The target was an HTH ArsR-type domain-containing protein, or possibly a single domain of it. Its site was a largely hydrophobic surface formed by several helices and the loops beside them.

Target sequence: MSLPHPTADQISLPIVLAVLGDPTRLSIVRYLASKEGVPMNCSKFLDLASKTNLSYHLAKLREAGVTRSEAVGTSRLITLRRDDLDKRFPGLLDSVIAAAESDKDLPAVGTAEAELSA

Starting minibinder, 69 residues: RDDSPKYRPDNRFFRDFARRMPDVLLVIAKNFKEQGDRDSLRRLAKIASKESSPDAKEALAYIQAVLNS

Here is the predicted structure of the unmutated complex.
């Protein structure tokens, strides 16, 4: 049973750009793209953000139509909706991923700072 | 009540792309043109005009040509 997702033709370019403009969400998308469609447990991204903030970021990606979220047992698996995005916005996702791979300031999965929430 | 277009960022998200990823701007512009979204093209042009990157200047020229056609 999965959460609601927009259909491919409901995906909005300004909304996709807005969610991809955030460094944390862009890092999640870059990681998912590197896994070539392999579903990833949402816990893989806990180094990027607190549990509460991660839940917010993943919801934004899902609501924009960038990712698909599926509950499997007690896990929530995240995949990239590459085919839908490529059909709707030719060249966009690949261009964004290529630029993100060149961005040395972009946070990597598993590099969460030890900074404590105050 | 949600009285803010928080899911419709304007200059901030376009500026982030223009500074970090100027080579994506032309692809973005072409997609807005295909969608018929002239308002987003105008916003993108304004932000691109403030950047000195060659990629930003190329995207601006494309947008101006589309908006003038």
């Amino acid at each position: 049973m999965s959460l609601p997702h927009p259909t491919a033709d409901q995906i909005s370019l300004p909304i996709v750009l807005a969610v991809l403009g955030d460094p944390t969400r862009l890092s999640i998308v870059r990681y998912l793209a590197s896994k070539e469609g392999v579903p990833m447990n949402c816990s893989k991204f806990l180094d990027l953000a607190s549990k509460t903030n991660l839940s917010y970021h993943l919801a934004k990606l899902r609501e924009a139509g960038v990712t698909r979220s599926e509950a499997v047992g007690t896990s929530r698996l995240i995949t990239l909706r590459r085919d839908d995005l490529d059909k709707r916005f030719p060249g966009l996702l690949d261009s964004v991923i290529a630029a993100a791979e060149s961005d040395k300031d972009l946070p990597a999965v598993g590099t969460a700072e030890a900074e404590l929430s105050a | 009540r949600d009285d803010s277009p928080k899911y419709r960022p304007d200059n901030r998200f376009f500026r982030d792309f223009a500074r970090r990823m100027p080579d994506v701007l032309l692809v973005i512009a072409k997609n807005f043109k295909e969608q018929g979204d002239r308002d987003s093209l105008r916003r993108l042009a304004k932000i691109a005009s403030k950047e000195s990157s060659p990629d930003a200047k190329e995207a601006l020229a494309y947008i101006q040509a589309v908006l003038n056609s």

Every structure and binding outcome here came from computational prediction, and none was measured.

The binder's first helix lay against target Leu17, Ala18, Leu20 and Gly21. Its second helix reached target Leu13, Pro14, Leu17 and the stretch from Phe89 to Val96. All mutations were in the binder, and each mutant was made from, and compared with, the best design so far, the template.

The first mutant changed glutamine 35 to aspartate in the second helix, where the glutamine grazed target Arg88 and Phe89. The mutation compromised predicted affinity. No reliable pose emerged, so any attraction between the new acid and the target arginine apparently did not pay.

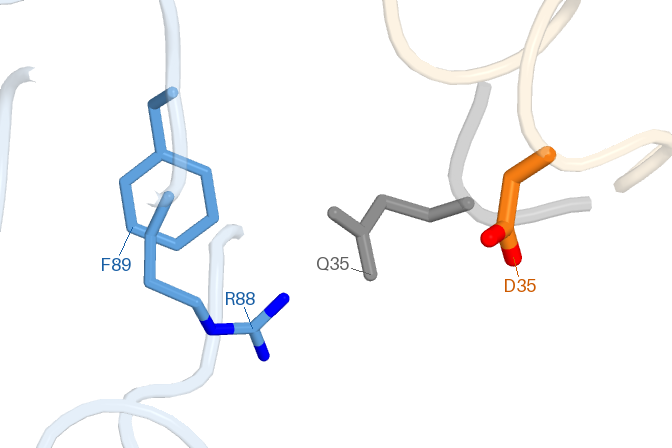
Glutamine 35 to aspartate, laid onto the template's pose near target Arg88 and Phe89, with the old side chain gray, the new one orange and target residues blue. Only one of the repeated predictions is pictured each time, with dashes for its possible hydrogen bonds; the text follows the consensus of the predictions, so the two can differ.

Phenylalanine 32 to tyrosine added a hydroxyl to a second-helix ring that rested on target Leu13, Pro14 and Leu17. In the prediction, this mutant fell far short of the template. It could not be placed with confidence, probably because that greasy patch offered the hydroxyl no partner.

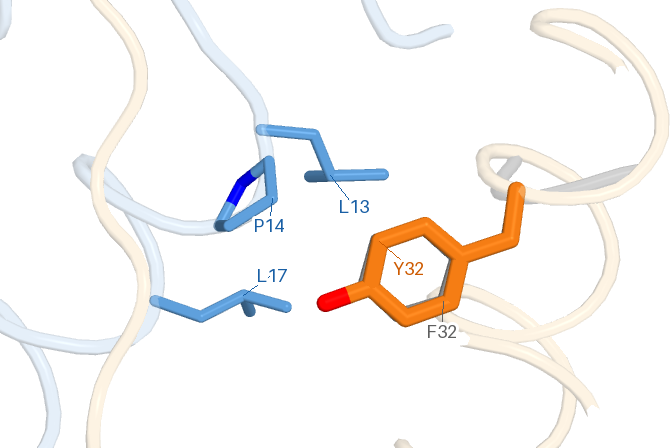
Phenylalanine 32 to tyrosine, laid onto the template's pose beside target Leu13, Pro14 and Leu17.

Arginine 20 to lysine altered a first-helix residue that hydrogen-bonded to the backbone of target Gly21. On this prediction, binding would be much weaker. The pose became uncertain although the charge was kept, suggesting that arginine's reach or its guanidinium group mattered.

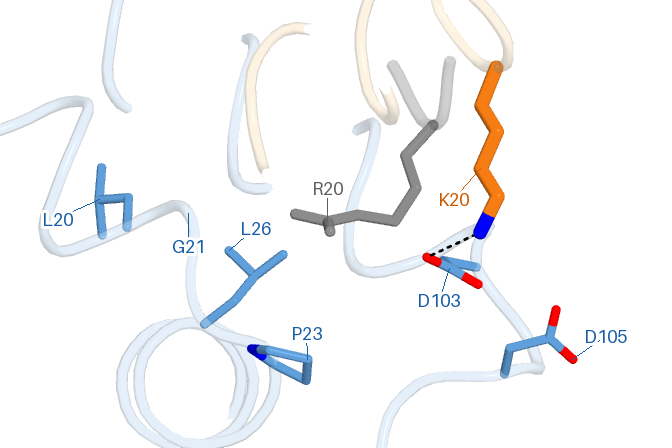
Arginine 20 to lysine, with target Gly21, Pro23, Asp103 and Asp105.

Aspartate 16 to phenylalanine, one turn earlier, replaced an acid that only brushed target Gly21. The modelled result was a large gain in affinity, and this mutant became the template. The ring lay against target Gly21, Pro23 and Leu26, plausibly covering nonpolar surface that suited a carboxylate poorly. Binder Met21 also gained target Ala100, while binder Arg20 lost its backbone hydrogen bond.

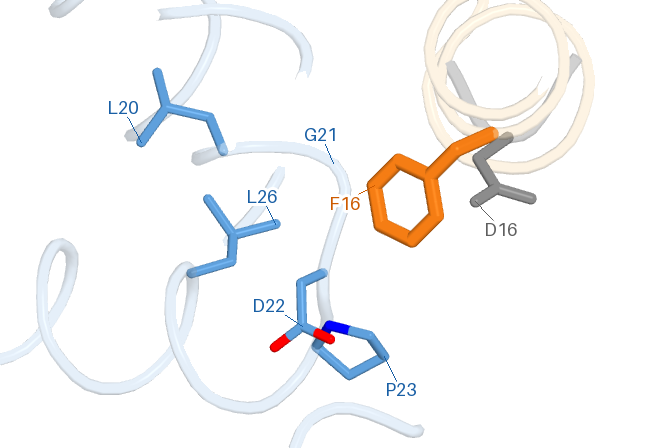
Aspartate 16 to phenylalanine, with target Gly21, Pro23 and Leu26.

The next mutant combined phenylalanine 16 to alanine with methionine 21 to tryptophan. The ring had covered target Gly21, Pro23 and Leu26, and the methionine, in the loop between the helices, met target Leu26, Ala99 and Ala100. The pair severely compromised predicted affinity and left no trustworthy pose. Lost packing, crowding by the indole, or both could have been responsible.

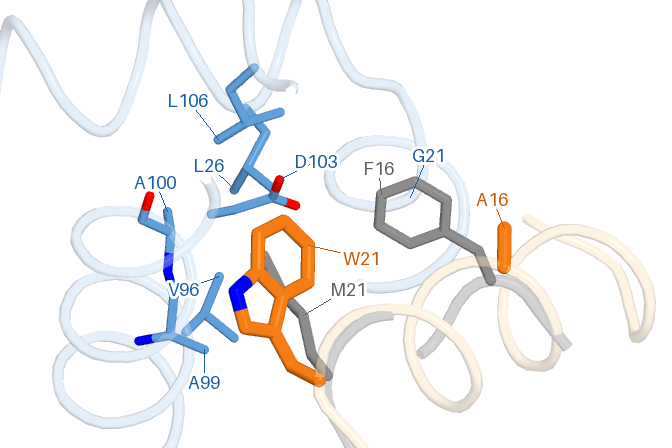
Phenylalanine 16 to alanine and methionine 21 to tryptophan, laid onto the template's pose near target Gly21, Leu26, Ala99 and Ala100.

Methionine 21 to arginine changed only the loop residue lying against target Leu26, Ala99 and Ala100. This mutant was computed to underperform the template by a wide margin. No convincing complex formed, and the likely cost was putting a charge among nonpolar side chains.

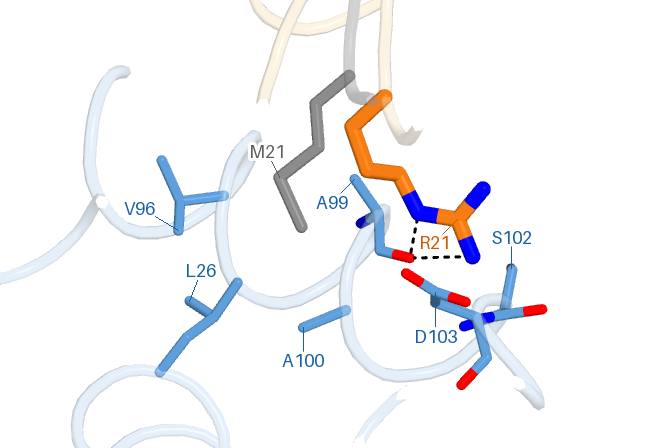
Methionine 21 to arginine, with target Leu26, Ala99, Ala100 and Asp103.

Aspartate 23 to glutamine, early in the second helix, replaced a residue that skimmed target Ser95 and Ala99. Binding was predicted to be stronger, and the mutation was carried forward. The glutamine settled against target Ala99, perhaps because a longer, neutral side chain could approach that surface more easily than an acid.

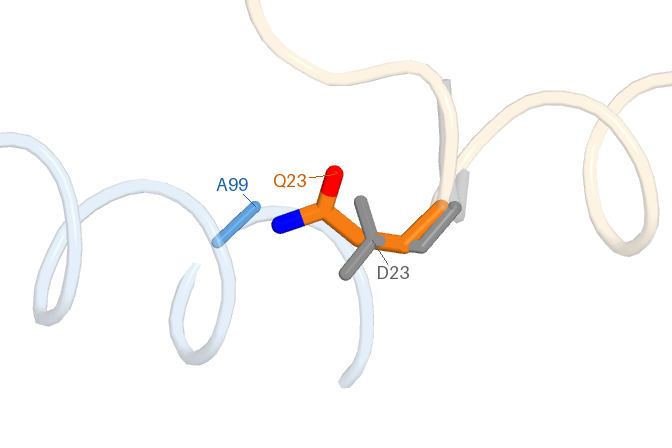
Aspartate 23 to glutamine, with target Ala99.

Arginine 20 to tyrosine came together with asparagine 31 to valine. In this template the arginine formed a salt bridge with target Asp103, while the asparagine, in the second helix, leaned on target Phe89 and hydrogen-bonded to the backbone of target Pro90. The mutant showed a large loss in computed affinity, with no dependable pose. Neither replacement could reproduce the original polar interaction, though their effects could not be separated.

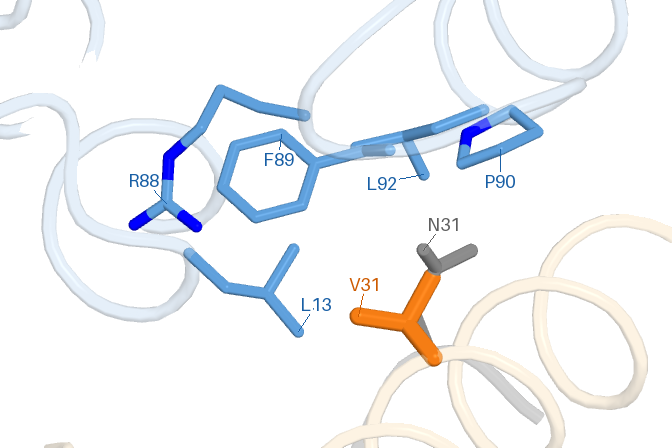
Asparagine 31 to valine, with target Phe89, Pro90 and Leu92.

Valine 27 to methionine lengthened a second-helix side chain that sat against target Gly91 and Leu92. The mutation sharply reduced predicted affinity. The binder's placement became doubtful, and I suspect the helix ran too close to the target there to admit a long side chain.

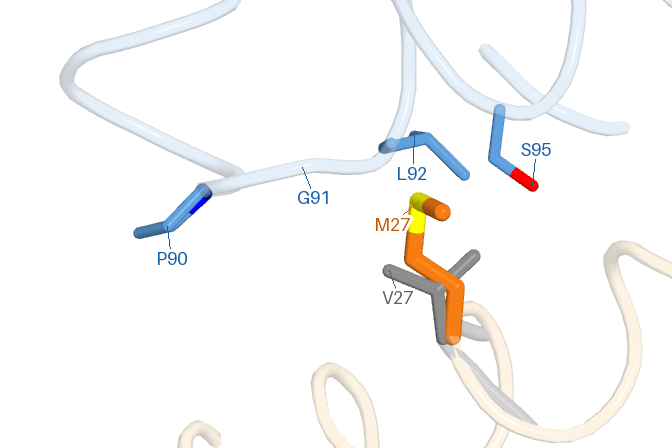
Valine 27 to methionine, laid onto the template's pose beside target Gly91, Leu92 and Ser95.

Arginine 20 to isoleucine replaced the salt-bridge partner of target Asp103, with no accompanying mutation. As modelled, it stood far below the template. It gave no reliable pose, consistent with a short hydrocarbon being unable to replace arginine's long polar reach.

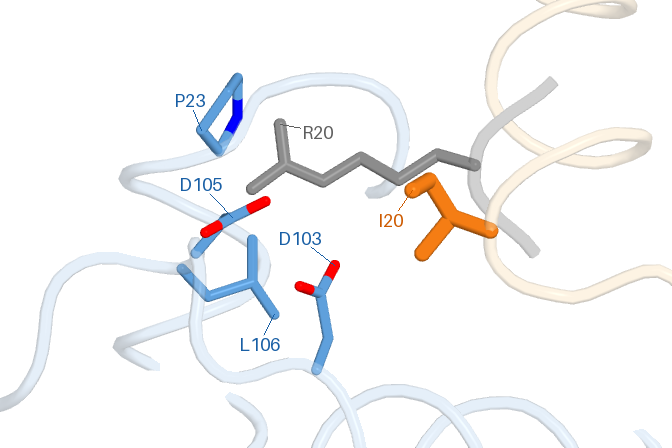
Arginine 20 to isoleucine, with target Pro23, Asp103, Asp105 and Leu106.

Phenylalanine 16 to leucine put an aliphatic group in place of the ring over target Gly21, Pro23 and Leu26. On this prediction, binding would be far weaker. Leucine kept only target Gly21, and binder Phe13 lost target Leu17. Hydrophobicity alone seemed insufficient without the breadth of the ring.

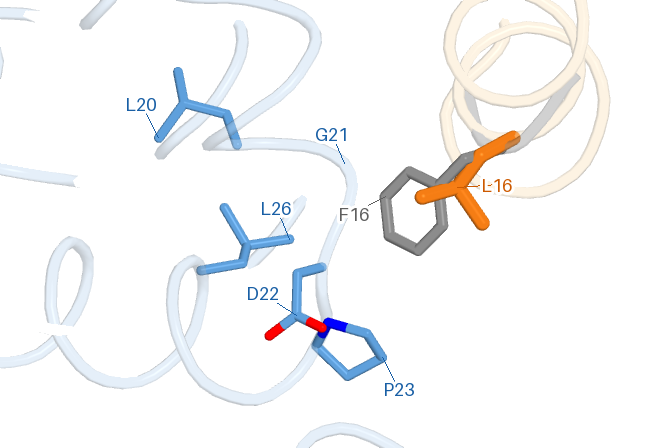
Phenylalanine 16 to leucine, with target Gly21, Pro23 and Leu26.

Another mutant paired phenylalanine 14 to proline with phenylalanine 16 to leucine. The former ring hardly reached target Leu17, while the latter spanned target Gly21, Pro23 and Leu26. The result was a loss in predicted affinity. The proline contacted target Leu17 and Gly21, and the leucine again held only Gly21. Binder Phe17 gained target Val96 and binder Met21 gained target Asp103, but binder Phe13 lost target Ala18. The loss was milder than with leucine alone, so the proline may have compensated in part.

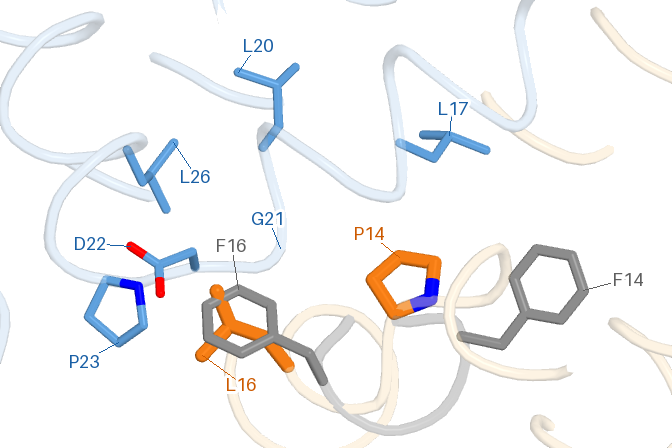
Phenylalanine 14 to proline and phenylalanine 16 to leucine, with target Leu17, Gly21, Pro23 and Leu26.

Asparagine 31 to tryptophan and glutamine 35 to tryptophan changed adjacent turns of the second helix. The asparagine engaged target Phe89 and the Pro90 backbone, and the glutamine by now rested on target Leu13. Together the mutations greatly compromised computed affinity. No pose was convincing, possibly because the indoles were too bulky or because the hydrogen bond was forfeited.

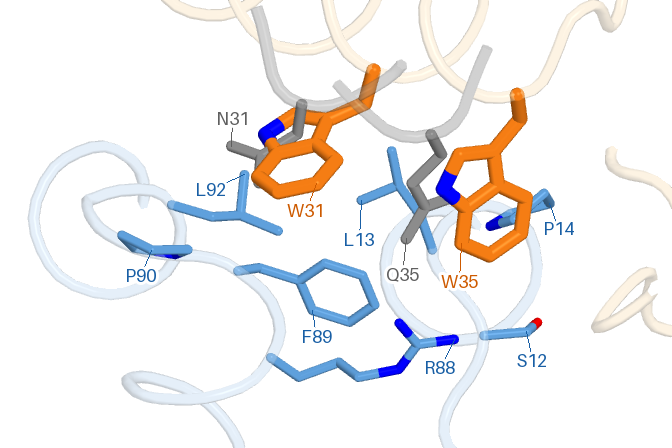
Asparagine 31 and glutamine 35 each to tryptophan, with target Leu13, Phe89 and Pro90.

Phenylalanine 13 to alanine trimmed a first-helix side chain lying on target Pro14, Leu17 and Ala18. This mutant outperformed the template in the prediction and replaced it. The alanine only grazed target Leu17 and Ala18, binder Met21 gained target Asp103, and binder Arg12 came near the like-charged target Arg25. These contacts did not readily explain the gain, although less bulk may have let the helix seat better.

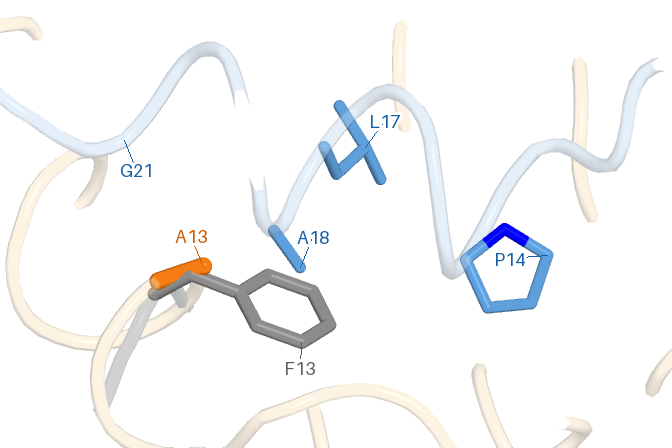
Phenylalanine 13 to alanine, with target Pro14, Leu17 and Ala18.

Phenylalanine 16 to leucine was then made in this template, where the ring touched target Gly21, Asp22, Pro23 and Leu26. Binding was predicted to be weaker. Leucine reached only target Pro23. Binder Asp10 picked up target Pro14 and binder Arg12 moved away from target Arg25, but apparently neither made up for the ring.

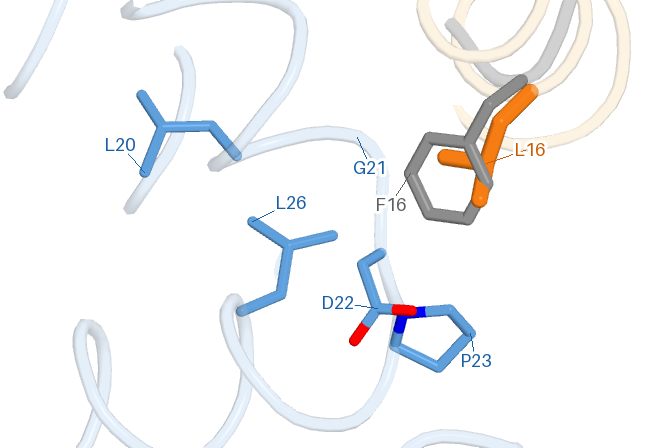
Phenylalanine 16 to leucine, with target Gly21, Asp22, Pro23 and Leu26.

Glutamine 23 to tyrosine was combined with phenylalanine 32 to methionine. The glutamine had contacted target Ala99, and the ring target Leu13, Pro14 and Leu17. This mutant showed a loss in modelled affinity. The tyrosine lay on target Ser95 instead, and the methionine merely brushed target Leu13 and Leu17. Thinner packing at binder position 32 was a plausible cause, but neither mutation was tested alone.

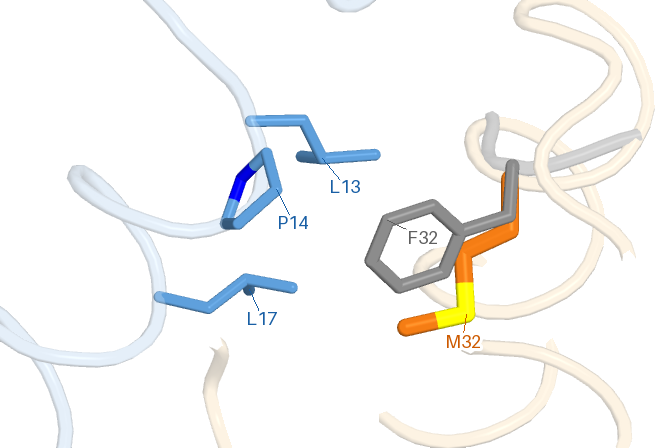
Phenylalanine 32 to methionine, with target Leu13, Pro14 and Leu17.

Alanine 13 to tryptophan enlarged a residue in light contact with target Leu17 and Ala18. The mutation lowered predicted affinity. The indole pressed against both, and binder Arg12 no longer sat near target Arg25. As with phenylalanine here, more contact brought no benefit, which again suggested a preference for a small residue.

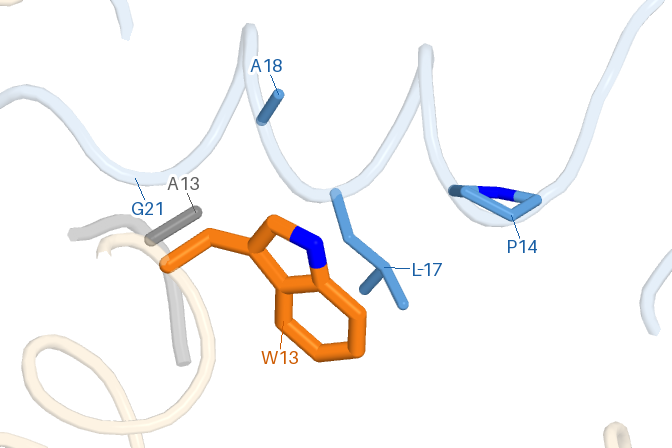
Alanine 13 to tryptophan, with target Pro14, Leu17 and Ala18.

Valine 27 to proline altered the residue against target Gly91 and Leu92. In the prediction it roughly matched the template, which was retained. The proline contacted target Ser95 instead. Proline often strains a helix, but its compactness may have suited a space where methionine had fared badly.

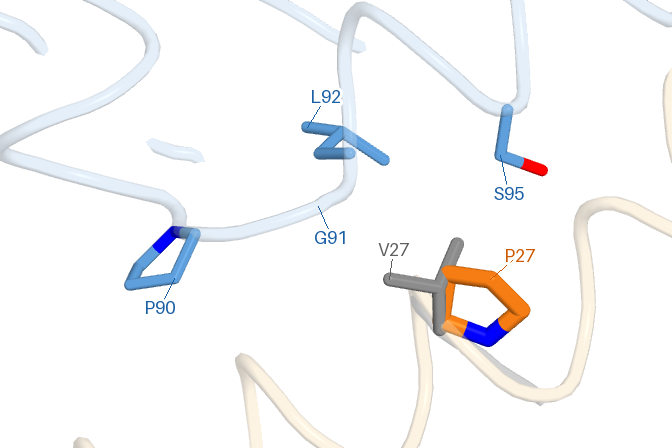
Valine 27 to proline, with target Gly91, Leu92 and Ser95.

Aspartate 10 to valine came with serine 40 to methionine. The aspartate, in the first helix, skimmed target Ala18, and the serine, in the third, had no consistent target contact. On this prediction, binding would be stronger, and both mutations were kept. The valine rested on target Pro14, while the methionine found no steady partner. Binder Arg12 left the vicinity of target Arg25, and binder Phe17 lost target Leu17. New nonpolar packing or eased repulsion could have helped, but the gain belonged to the pair.

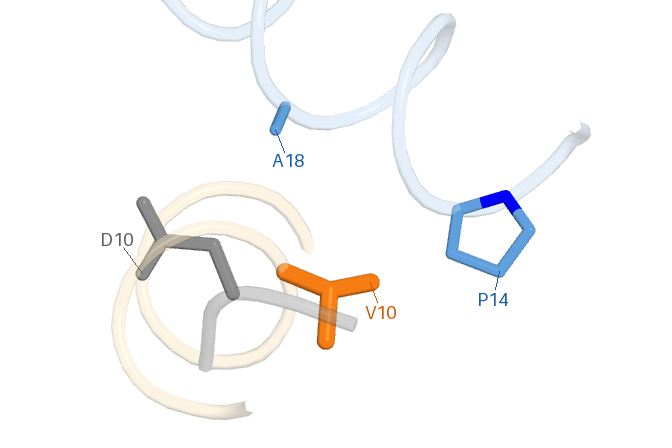
Aspartate 10 to valine, with target Pro14 and Ala18.

That mutant was the best overall, carrying Val10, Ala13, Phe16, Gln23 and Met40. It was predicted to bind far better than the starting design, with a confidently modelled interface.

Final sequence: RDDSPKYRPVNRAFRFFARRMPQVLLVIAKNFKEQGDRDMLRRLAKIASKESSPDAKEALAYIQAVLNS

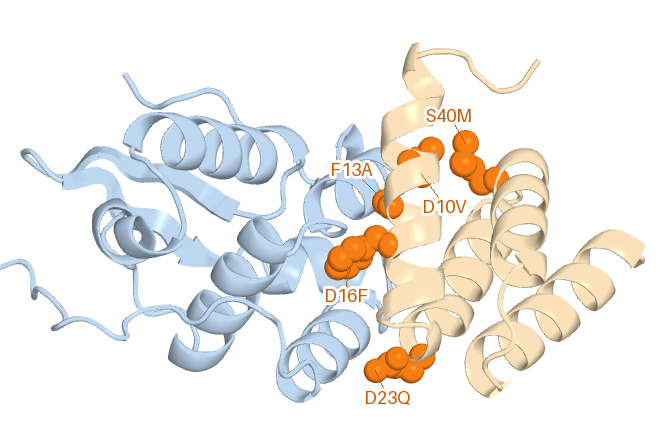
The whole final complex, with the target pale blue, the binder pale orange and side chains that differ from the start as orange spheres.

Against this target, the predictions favored a mostly nonpolar face built on binder Phe16 over target Gly21, Pro23 and Leu26, binder Phe32 over target Leu13, Pro14 and Leu17, and binder Met21 against target Leu26, Ala99 and Ala100. Binder Phe17, Val24 and Ile28 completed that face but were never varied. Among the binder's polar residues, they favored Arg20 within reach of target Asp103, and glutamine over aspartate at positions 23 and 35. Binder Asn31 held the target Pro90 backbone, though it was only changed in double mutants.

They also favored a small side chain at binder position 13, a compact one at 27 and, more tentatively, valine at 10. The things to avoid were bulk at 13 or 27, leucine or aspartate in place of the ring at 16, arginine at 21, a hydroxyl on the ring at 32, and replacing Arg20, even with lysine.